# A nanobody against a DUF4259 domain-containing protein, mutant by mutant

The target is a DUF4259 domain-containing protein from Alteromonadales, and the binder is a nanobody; both chains are numbered straight through from the first residue shown, not by an antibody scheme.

Target sequence: MGAWGIGNFDNDSAGDWTYELGESSDLTVIENAINAVFEDDYIDSDIGCEALAAIDTLARVKGNFGKKDSYTENVDEWVSKYNFEPPKELIENAVKAAKAILGDQSELSDIWRATEYFDAWRIEVESVIERVGA

Starting nanobody: QVQLQESGGGLVQPGGSLRLSCAASGSISRIIYNGWYRQAPGKQREQVATIFISGKINYADSVKGRFTISRDNAKNTVYLQMNSLKPEDTAVYYCNALTAMSSGGLDESWGQGTQVTVSS

Backbone model:
């Protein structure tokens, strides 16, 4: 997994996921990425990255945007095309998934904890939890 | 850049053992993670074992109790000791490394792979 920053769209796995999203016209791609978090006890880092991108996208669907840059363009364009009302259960699962990714059974958390960037990464994930839950 | 070279693969009978080695060279001081992955014909690459610079180790369920990952920091080499080998362990085994970049990113490096074949 390659990354150029700590943001939810600053990695190759998120980038690949956003192209999949761009081919979709419903919430299925978002739902699948979030649900994958709960399939195994130890969360693979690619699953974590895709889920965080999906959770961030869901926050944007609700109008609670984070940063906008070249890496969020596909997502922001997709969000602008549709006027979804996310089910309450999907929002609840998004929050649970992000908390699990921060937890002790998360490869992505283990990776960032091994770097000097862990606190910044954790704050970014906590921010998306707030935005998606708001 | 980090360069990785695997060795130690080969043909072995069921129940046998092999020890894979992954020697790292280049810009190795910021490696935070090493892993062993495998890919069988017609299957996706799967994680086998990982070791963090902290010493934390994780194993796939299919290899727990049979495989042991370890690191020799003096040699910049990561090992995979594979015991009680089964035909389903047949695959190309790849090592990787994850490096923390000063820019705030992560760089991933892969070896070329080494074939392990478990067959009578």
């Amino acid at each position: 997994m390659g990354a150029w920053g700590i943001g939810n769209f600053d990695n190759d796995s998120a980038g690949d996921w956003t192209y999949e999203l761009g081919e979709s016209s419903d919430l299925t791609v978002i739902e699948n990425a979030i649900n994958a978090v709960f399939e195994d006890d130890y969360i693979d880092s690619d699953i974590g990255c895709e889920a965080l991108a999906a959770i961030d996208t869901l926050a944007r669907v609700k109008g609670n945007f984070g940063k906008k840059d070249s890496y969020t363009e596909n997502v922001d364009e997709w969000v602008s095309k549709y006027n979804f009302e996310p089910p309450k259960e999907l929002i609840e699962n998004a929050v649970k998934a992000a908390k699990a990714i921060l937890g002790d059974q998360s490869e992505l958390s283990d990776i960032w904890r091994a770097t000097e960037y862990f606190d910044a990464w954790r704050i970014e994930v906590e921010s998306v939890i707030e935005r998606v839950g708001a | 850049q980090v360069q990785l070279q695997e060795s130690g693969g080969g043909l072995v009978q069921p129940g046998g053992s092999l020890r894979l080695s992954c020697a790292a060279s280049g810009s190795i001081s910021r490696i935070i993670y090493n892993g062993w992955y495998r890919q069988a014909p017609g299957k996706q690459r799967e994680q086998v074992a990982t070791i963090f610079i902290s010493g934390k180790i994780n194993y796939a369920d299919s290899v727990k109790g049979r495989f042991t990952i370890s690191r020799d920091n003096a040699k910049n080499t990561v090992y995979l000791q594979m015991n009680s080998l089964k035909p389903e362990d047949t695959a190309v085994y790849y090592c990787n490394a994850l490096t923390a970049m000063s820019s705030g990113g992560l760089d991933e490096s892969w070896g070329q792979g080494t074939q392990v074949t478990v067959s009578s």

Every structure and every outcome described here is computed, with the effects read from predicted models scored where the two proteins meet, and nothing has been measured in a laboratory.

**Mutant 1.** The first swap puts histidine in place of Leu106, in CDR3, the longest of the nanobody's three binding loops. It is a far poorer predicted binder than the starting design, which therefore stays as the current lead, the design that each new mutant is built on and compared with. In the lead, Leu106 packs against the target's Met1, Ala3, Ile111 and Trp112, and its backbone hydrogen-bonds with the backbone of Ala3. The model of the mutant does not place His106 reliably, so no new contacts can be read. A likely reason for the drop is that histidine is more polar than leucine and suits these largely greasy neighbours less well.

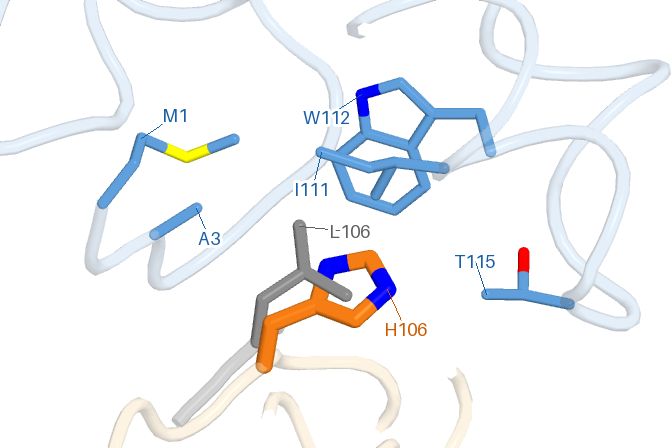
Histidine in place of Leu106, with the old side chain in gray, the new one in orange and target residues Met1, Ala3, Ile111, Trp112 and Thr115 in blue, the mutant being laid onto the earlier design's pose. Each close-up shows one of several predicted models, with close polar atoms joined by dashes; the text goes by what most predictions agree on, which may be fewer bonds.

**Mutant 2.** Two swaps in CDR3 come together: leucine in place of Ala100 and alanine in place of Gly104. The pair makes a better predicted binder, and it becomes the current lead. Ala100 touches only the target's Thr115, whereas Leu100 reaches both Thr115 and Tyr117. Gly104 makes only slight contact with the target; Ala104 packs against Gly5, Trp112 and Tyr117. Elsewhere, the binder's Tyr33 gains contact with Ile111, while the backbones of Met101 and Ser102 lose their hydrogen bonds to Tyr117. The added nonpolar surface probably outweighs those losses, but the two swaps were made together, so neither can be credited alone.

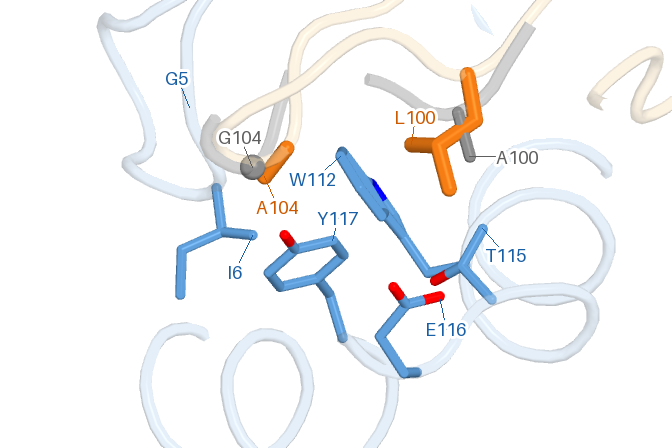
Leucine in place of Ala100 and alanine in place of Gly104, shown with target residues Gly5, Ile6, Trp112, Thr115, Glu116 and Tyr117.

**Mutant 3.** Next, isoleucine in place of Phe52, in CDR2. This single swap also gives a better predicted binder and is carried forward as the current lead. The direct contacts do not explain it: Phe52 packs against the target's Asp110 and Ile111, and so does Ile52. What changes is nearby. The binder's Tyr33 now hydrogen-bonds to Glu107 and packs against it, and Gln47 gains a hydrogen bond to Asp44. In exchange, Ile32 loses Ile111 and Thr115, and Leu106 loses Ile111. The gain may come from the new polar contacts, though the model does not prove it.

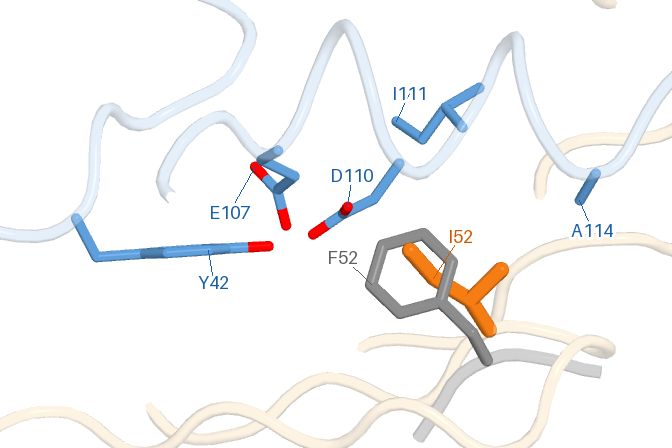
Isoleucine in place of Phe52, shown with target residues Tyr42, Glu107, Asp110, Ile111 and Ala114.

**Mutant 4.** Here asparagine stands in place of Leu100 and isoleucine in place of Leu106, both in CDR3. The double mutant is a poorer predicted binder, so the current lead is unchanged. Leu100 packs against Thr115 and Tyr117; Asn100 keeps Thr115 and adds a hydrogen bond to Glu116, but loses Tyr117. Ile106 keeps Met1, Trp112 and the backbone pairing with Ala3, yet no longer packs against Ala3 itself. Other contacts shift too: Ala104 gains backbone hydrogen bonds to Gly5 and Tyr117, while Ile52 loses Ile111 and Leu98 loses Met1. The likeliest reading is that the new polar contacts do not repay the lost nonpolar ones, with the blame shared between two swaps.

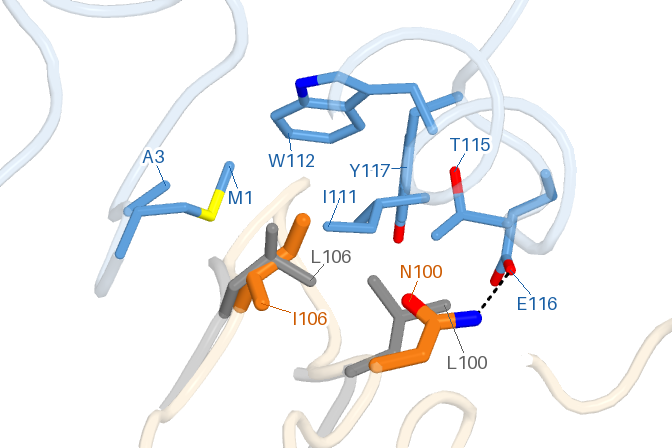
Asparagine in place of Leu100 and isoleucine in place of Leu106, shown with target residues Met1, Ala3, Ile111, Trp112, Thr115, Glu116 and Tyr117.

**Mutant 5.** This one carries lysine in place of Arg30, in CDR1, and serine in place of Thr50, beside CDR2. Together they yield a poorer predicted binder, and the lead stays as it was. Arg30 forms a salt bridge with the target's Glu116. Lysine is also positively charged, but Lys30 settles into no lasting contact in the model. Ser50 does gain a hydrogen bond to Glu107, which Thr50 only grazes, while Gln47 loses its bond to Asp44. Losing the salt bridge is a plausible cause, though the pair cannot be separated.

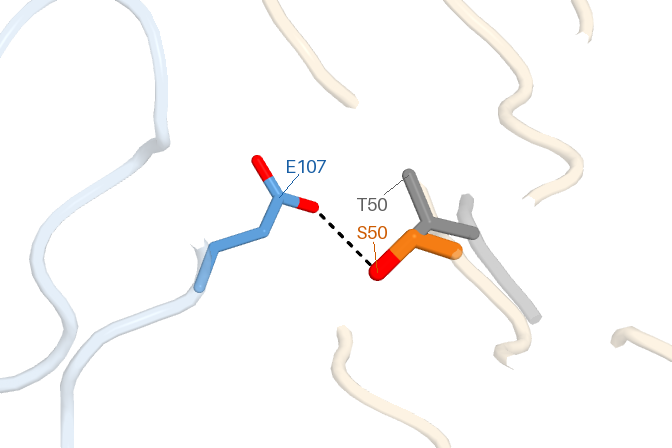
Serine in place of Thr50, shown with target residue Glu107.

**Mutant 6.** Tyrosine in place of Lys56, in CDR2, is tested alone. The result is a poorer predicted binder, and the current lead holds. Lys56 does several jobs at once: its side chain forms a salt bridge with the target's Asp110, packs against that same residue and hydrogen-bonds to the backbone of Asp104. Tyr56 still packs against Asp110 and adds Tyr42, but the salt bridge and the hydrogen bond are gone. The probable reason is charge, since a neutral tyrosine cannot pair with an acidic aspartate as lysine does.

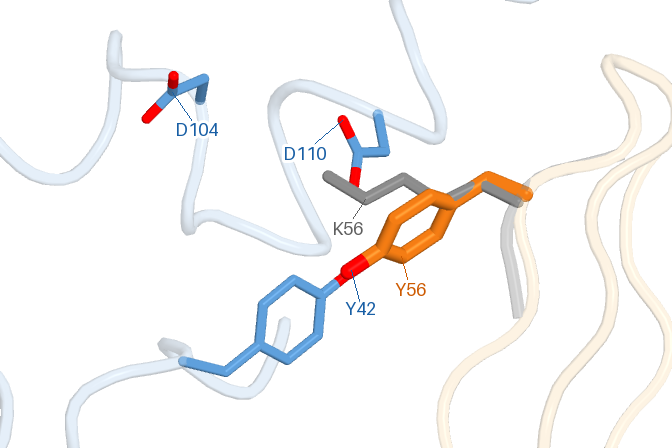
Tyrosine in place of Lys56, shown with target residues Tyr42, Asp104 and Asp110.

**Mutant 7.** Arginine in place of Ile52 and tyrosine in place of Leu106 change CDR2 and CDR3 at the same time. This is a far poorer predicted binder, and the lead is kept. Ile52 had packed against Asp110 and Ile111, and Leu106 against Met1, Ala3 and Trp112, with its backbone paired to Ala3. Neither replacement is positioned with any certainty, so the model cannot say what they touch. Both new side chains are bulkier and more polar than the ones they replace, which may be why they fit poorly, but the separate contributions are unknown.

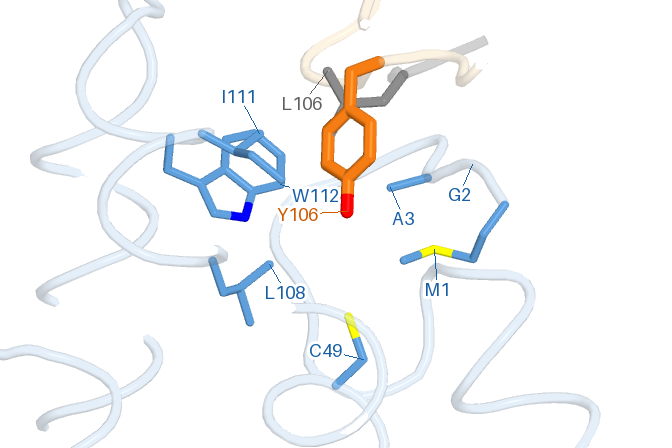
Tyrosine in place of Leu106, shown with target residues Met1, Gly2, Ala3, Cys49, Leu108, Ile111 and Trp112.

**Mutant 8.** Two more CDR3 swaps follow, phenylalanine in place of Leu100 and alanine in place of Ser103. As a pair they make a poorer predicted binder, and the current lead remains. On its own contacts Phe100 looks promising: it keeps Thr115 and Tyr117 and adds Glu116. Position 103 makes only faint contact with the target before and after. The losses lie elsewhere, where Arg30 gives up its salt bridge with Glu116 and Ile52 its contact with Ile111. Gains by Ile32 at Ala114, by Ala104 at Gly5 and by Leu106 at Ile111 evidently do not make up for this. The broken salt bridge is a reasonable suspect, no more.

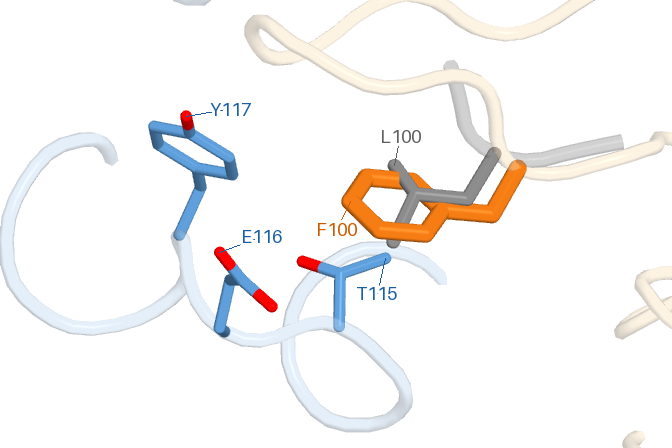
Phenylalanine in place of Leu100, shown with target residues Thr115, Glu116 and Tyr117.

**Mutant 9.** Alanine in place of Tyr33, in CDR1, is combined with arginine in place of Leu106, in CDR3. The combination is a far poorer predicted binder; the lead does not change. Tyr33 hydrogen-bonds to Glu107 and packs against Glu107 and Ile111, and Leu106 fills its nonpolar place by Met1, Ala3 and Trp112. In the mutant, neither new residue has a dependable position. Alanine is too small and nonpolar to replace tyrosine's contacts, and arginine brings a charge among greasy neighbours; either could be responsible.

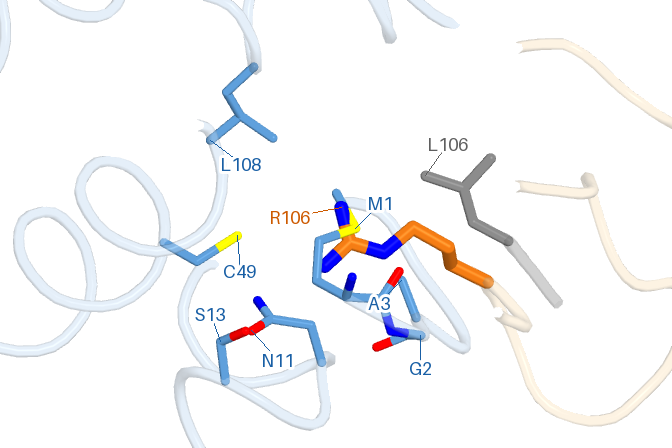
Arginine in place of Leu106, shown with target residues Met1, Gly2, Ala3, Asn11, Ser13, Cys49 and Leu108, the mutant being laid onto the earlier design's pose.

**Mutant 10.** Asparagine in place of Ser54, in CDR2, comes out about level with the current lead as a predicted binder, and the lead is kept. Neither Ser54 nor Asn54 holds a lasting contact with the target, and no other contact changes. That fits the result: exchanging one small polar residue for another away from the target gives the prediction little to respond to.

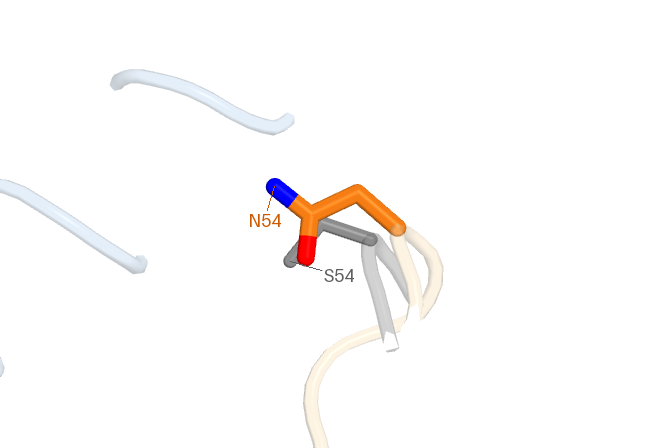
Asparagine in place of Ser54, with no target residue close enough to be drawn.

**Mutant 11.** Threonine in place of Leu100 is paired with isoleucine in place of Glu108, both in CDR3. The outcome is a far poorer predicted binder, leaving the lead in place. Leu100 packs against Thr115 and Tyr117, while the side chain of Glu108 hydrogen-bonds to the backbone of Met1 and packs against that residue. The model gives no trustworthy position for either replacement. Isoleucine's side chain cannot form hydrogen bonds, so the link to Met1 is probably lost, but how much each swap costs remains open.

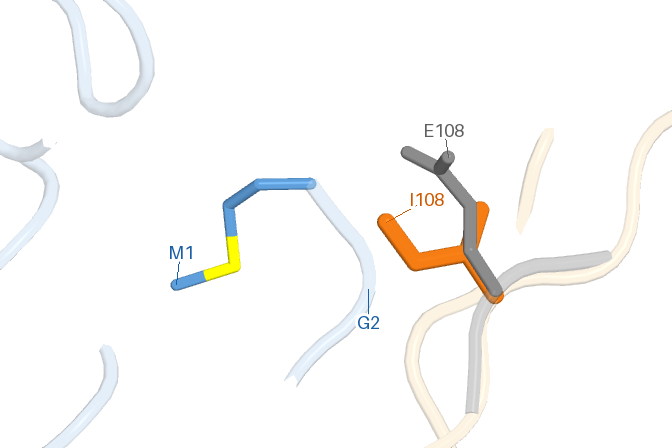
Isoleucine in place of Glu108, shown with target residues Met1 and Gly2, the mutant being laid onto the earlier design's pose.

**Mutant 12.** Both swaps fall in CDR1: tyrosine in place of Arg30 and leucine in place of Tyr33. They produce a poorer predicted binder, and the current lead stands. Tyr30 finds no lasting contact, so the salt bridge to Glu116 disappears. Leu33 still packs against Glu107 and Ile111, but the hydrogen bond to Glu107 goes. Ile52 also loses Ile111. Each swap removes a polar partner for an acidic target residue, which probably explains the decline, in unknown shares.

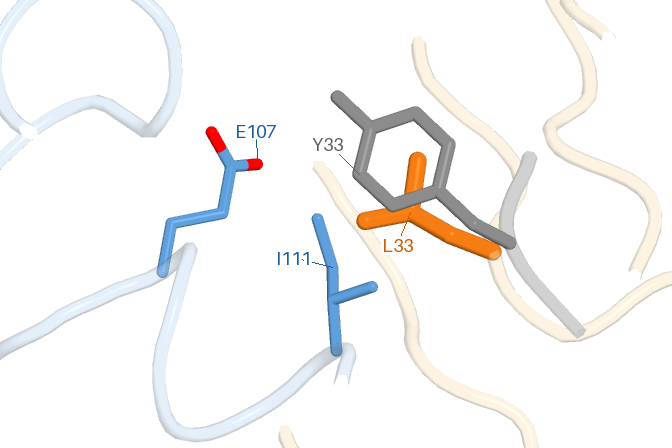
Leucine in place of Tyr33, shown with target residues Glu107 and Ile111.

**Mutant 13.** Methionine in place of Lys56, in CDR2, joins arginine in place of Leu100, in CDR3. This is a far poorer predicted binder, and the lead is retained. Lys56 supplies the salt bridge with Asp110 and the hydrogen bond to the backbone of Asp104; Leu100 supplies nonpolar contact with Thr115 and Tyr117. Neither new side chain is placed convincingly. Uncharged methionine cannot form the salt bridge, a likely part of the loss, though the arginine may matter as much.

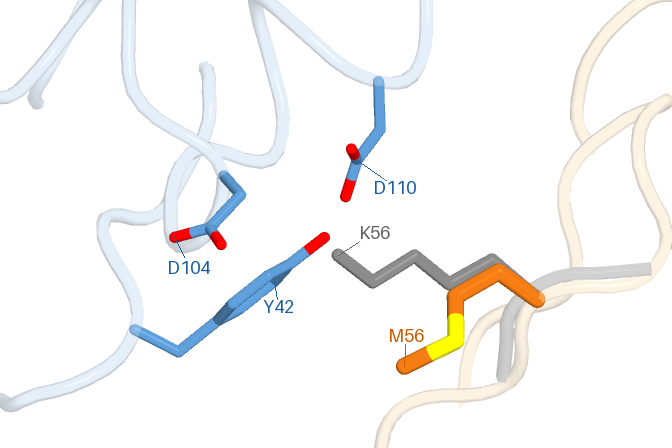
Methionine in place of Lys56, shown with target residues Tyr42, Asp104 and Asp110, the mutant being laid onto the earlier design's pose.

**Mutant 14.** Arginine in place of Tyr33, again in CDR1, is roughly equal to the current lead as a predicted binder and does not displace it. Tyr33 hydrogen-bonds to Glu107 and packs against Glu107 and Ile111. Arg33 forms a salt bridge with Glu107 and still packs against Ile111. Around it, Ile32 gains Ile111 and Thr115 while Ile52 loses Ile111. The near tie makes sense if one polar link to the acidic Glu107 stands in for the other.

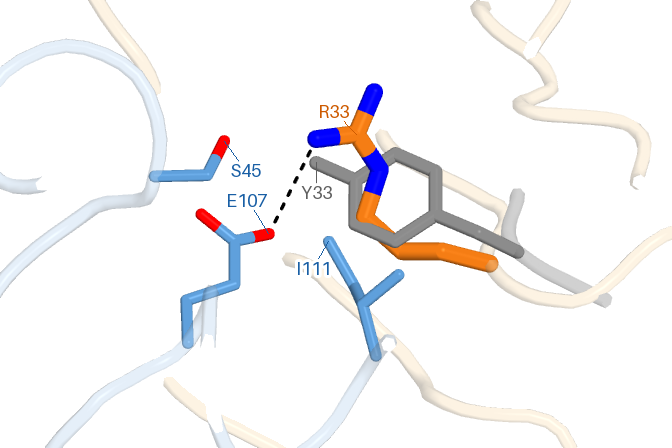
Arginine in place of Tyr33, shown with target residues Ser45, Glu107 and Ile111.

**Mutant 15.** Leucine in place of Ile52 and glycine in place of Leu100 are made together. They give a far poorer predicted binder, so the lead carries on. Leu52 packs against Asp110 and Ile111 just as Ile52 does. Gly100, with no side chain to offer, loses both Thr115 and Tyr117. Arg30 also loses its salt bridge with Glu116, and the binder's Asp61 now lies close to the target's Asp40, two like charges. New contacts from Ile32 to Ala114 and Thr50 to Glu107 do not compensate. The contacts point towards glycine as the costlier swap, but only a single mutant could confirm it.

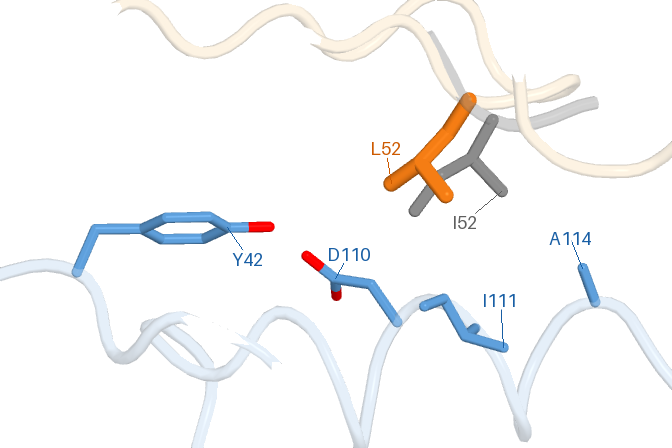
Leucine in place of Ile52, shown with target residues Tyr42, Asp110, Ile111 and Ala114.

**Mutant 16.** Tyrosine in place of Ile52 meets lysine in place of Leu98, at the start of CDR3. Again the pair is a far poorer predicted binder, and the current lead survives. Tyr52 keeps Asp110 and Ile111. Leu98 packs against Met1 and Ile111, but Lys98 keeps only Ile111. Nearby, Tyr33 stops packing against Glu107 and Ile111, and Gln47 loses its hydrogen bond to Asp44; Ile32 gains Thr115. Lysine's charge probably suits a nonpolar spot badly, yet tyrosine may share the blame.

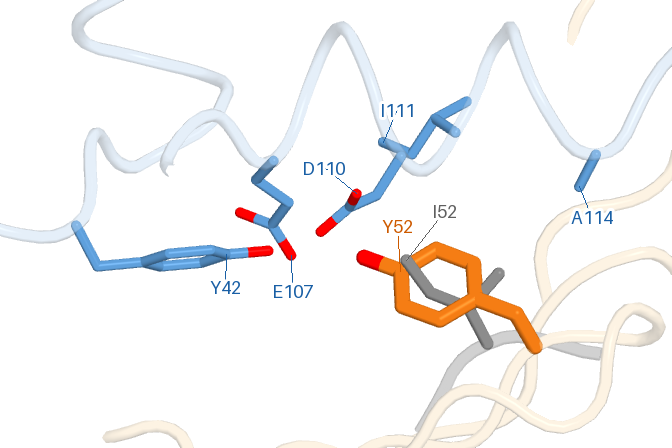
Tyrosine in place of Ile52, shown with target residues Tyr42, Glu107, Asp110, Ile111 and Ala114.

**Mutant 17.** Histidine in place of Asn58, in CDR2, accompanies arginine in place of Gly105, in CDR3. The double mutant is a better predicted binder and takes over as the current lead. His58 packs against the target's Tyr42, as Asn58 did. Gly105 only brushes Ala3, Trp4 and Gly5, while Arg105 packs firmly against Trp4. The backbone of Ser103 gains a hydrogen bond to Tyr117, and Gln47 loses the one to Asp44. Arginine's long side chain offers more surface to Trp4 than glycine can, a likely source of the gain, but histidine's part is not isolated.

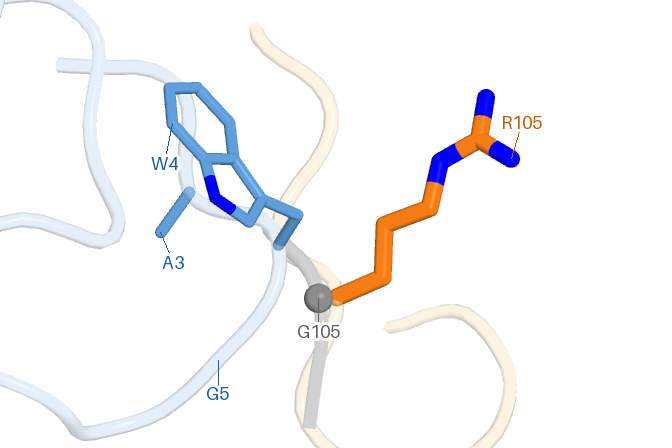
Arginine in place of Gly105, shown with target residues Ala3, Trp4 and Gly5.

The last lead is also the best design overall, and a far better predicted binder than the starting nanobody. It carries Ile52, His58, Leu100, Ala104 and Arg105.

Final nanobody: QVQLQESGGGLVQPGGSLRLSCAASGSISRIIYNGWYRQAPGKQREQVATIIISGKIHYADSVKGRFTISRDNAKNTVYLQMNSLKPEDTAVYYCNALTLMSSARLDESWGQGTQVTVSS

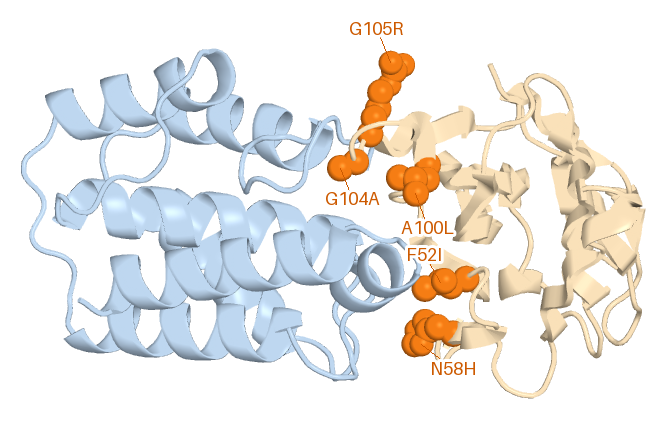
The whole final complex, with the target in pale blue, the binder in pale orange and the side chains that differ from the start as orange spheres.

**What this target wants from a binder**

The predictions favor a nonpolar CDR3 set against matching charges from CDR1 and CDR2. Position 106 is the clearest case: leucine sits by Met1, Ala3 and Trp112, and histidine alone is far poorer there. Tyrosine, arginine and isoleucine also accompany declines, though always with a second swap. Leucine is likewise favored at 100, by Thr115 and Tyr117; asparagine, phenylalanine, threonine, arginine and glycine all appear in poorer pairs. Leucine at 98 and alanine at 104 fit the same pattern, on thinner evidence.

The acidic residues of the target call for polar or positive partners. Lysine at 56 is favored for Asp110, and tyrosine alone is poorer there. Arginine at 30 appears to serve Glu116, with lysine no evident substitute, though it was tested only in a pair. At 33, tyrosine and arginine do about equally well beside Glu107. Glutamate at 108 looks worth keeping for its hydrogen bond to the backbone of Met1.

At 52, isoleucine is favored over phenylalanine, while arginine, leucine and tyrosine appear only in poorer pairs. Arginine at 105, by Trp4, and histidine at 58, by Tyr42, arrive together in a better design, so their shares are unknown. Position 54 seems free to vary, at least between serine and asparagine. What the predictions advise against is putting polar or charged side chains at 106, removing the positive charge at 56, and trimming 100 down to glycine, this last with the doubt that comes from a paired test.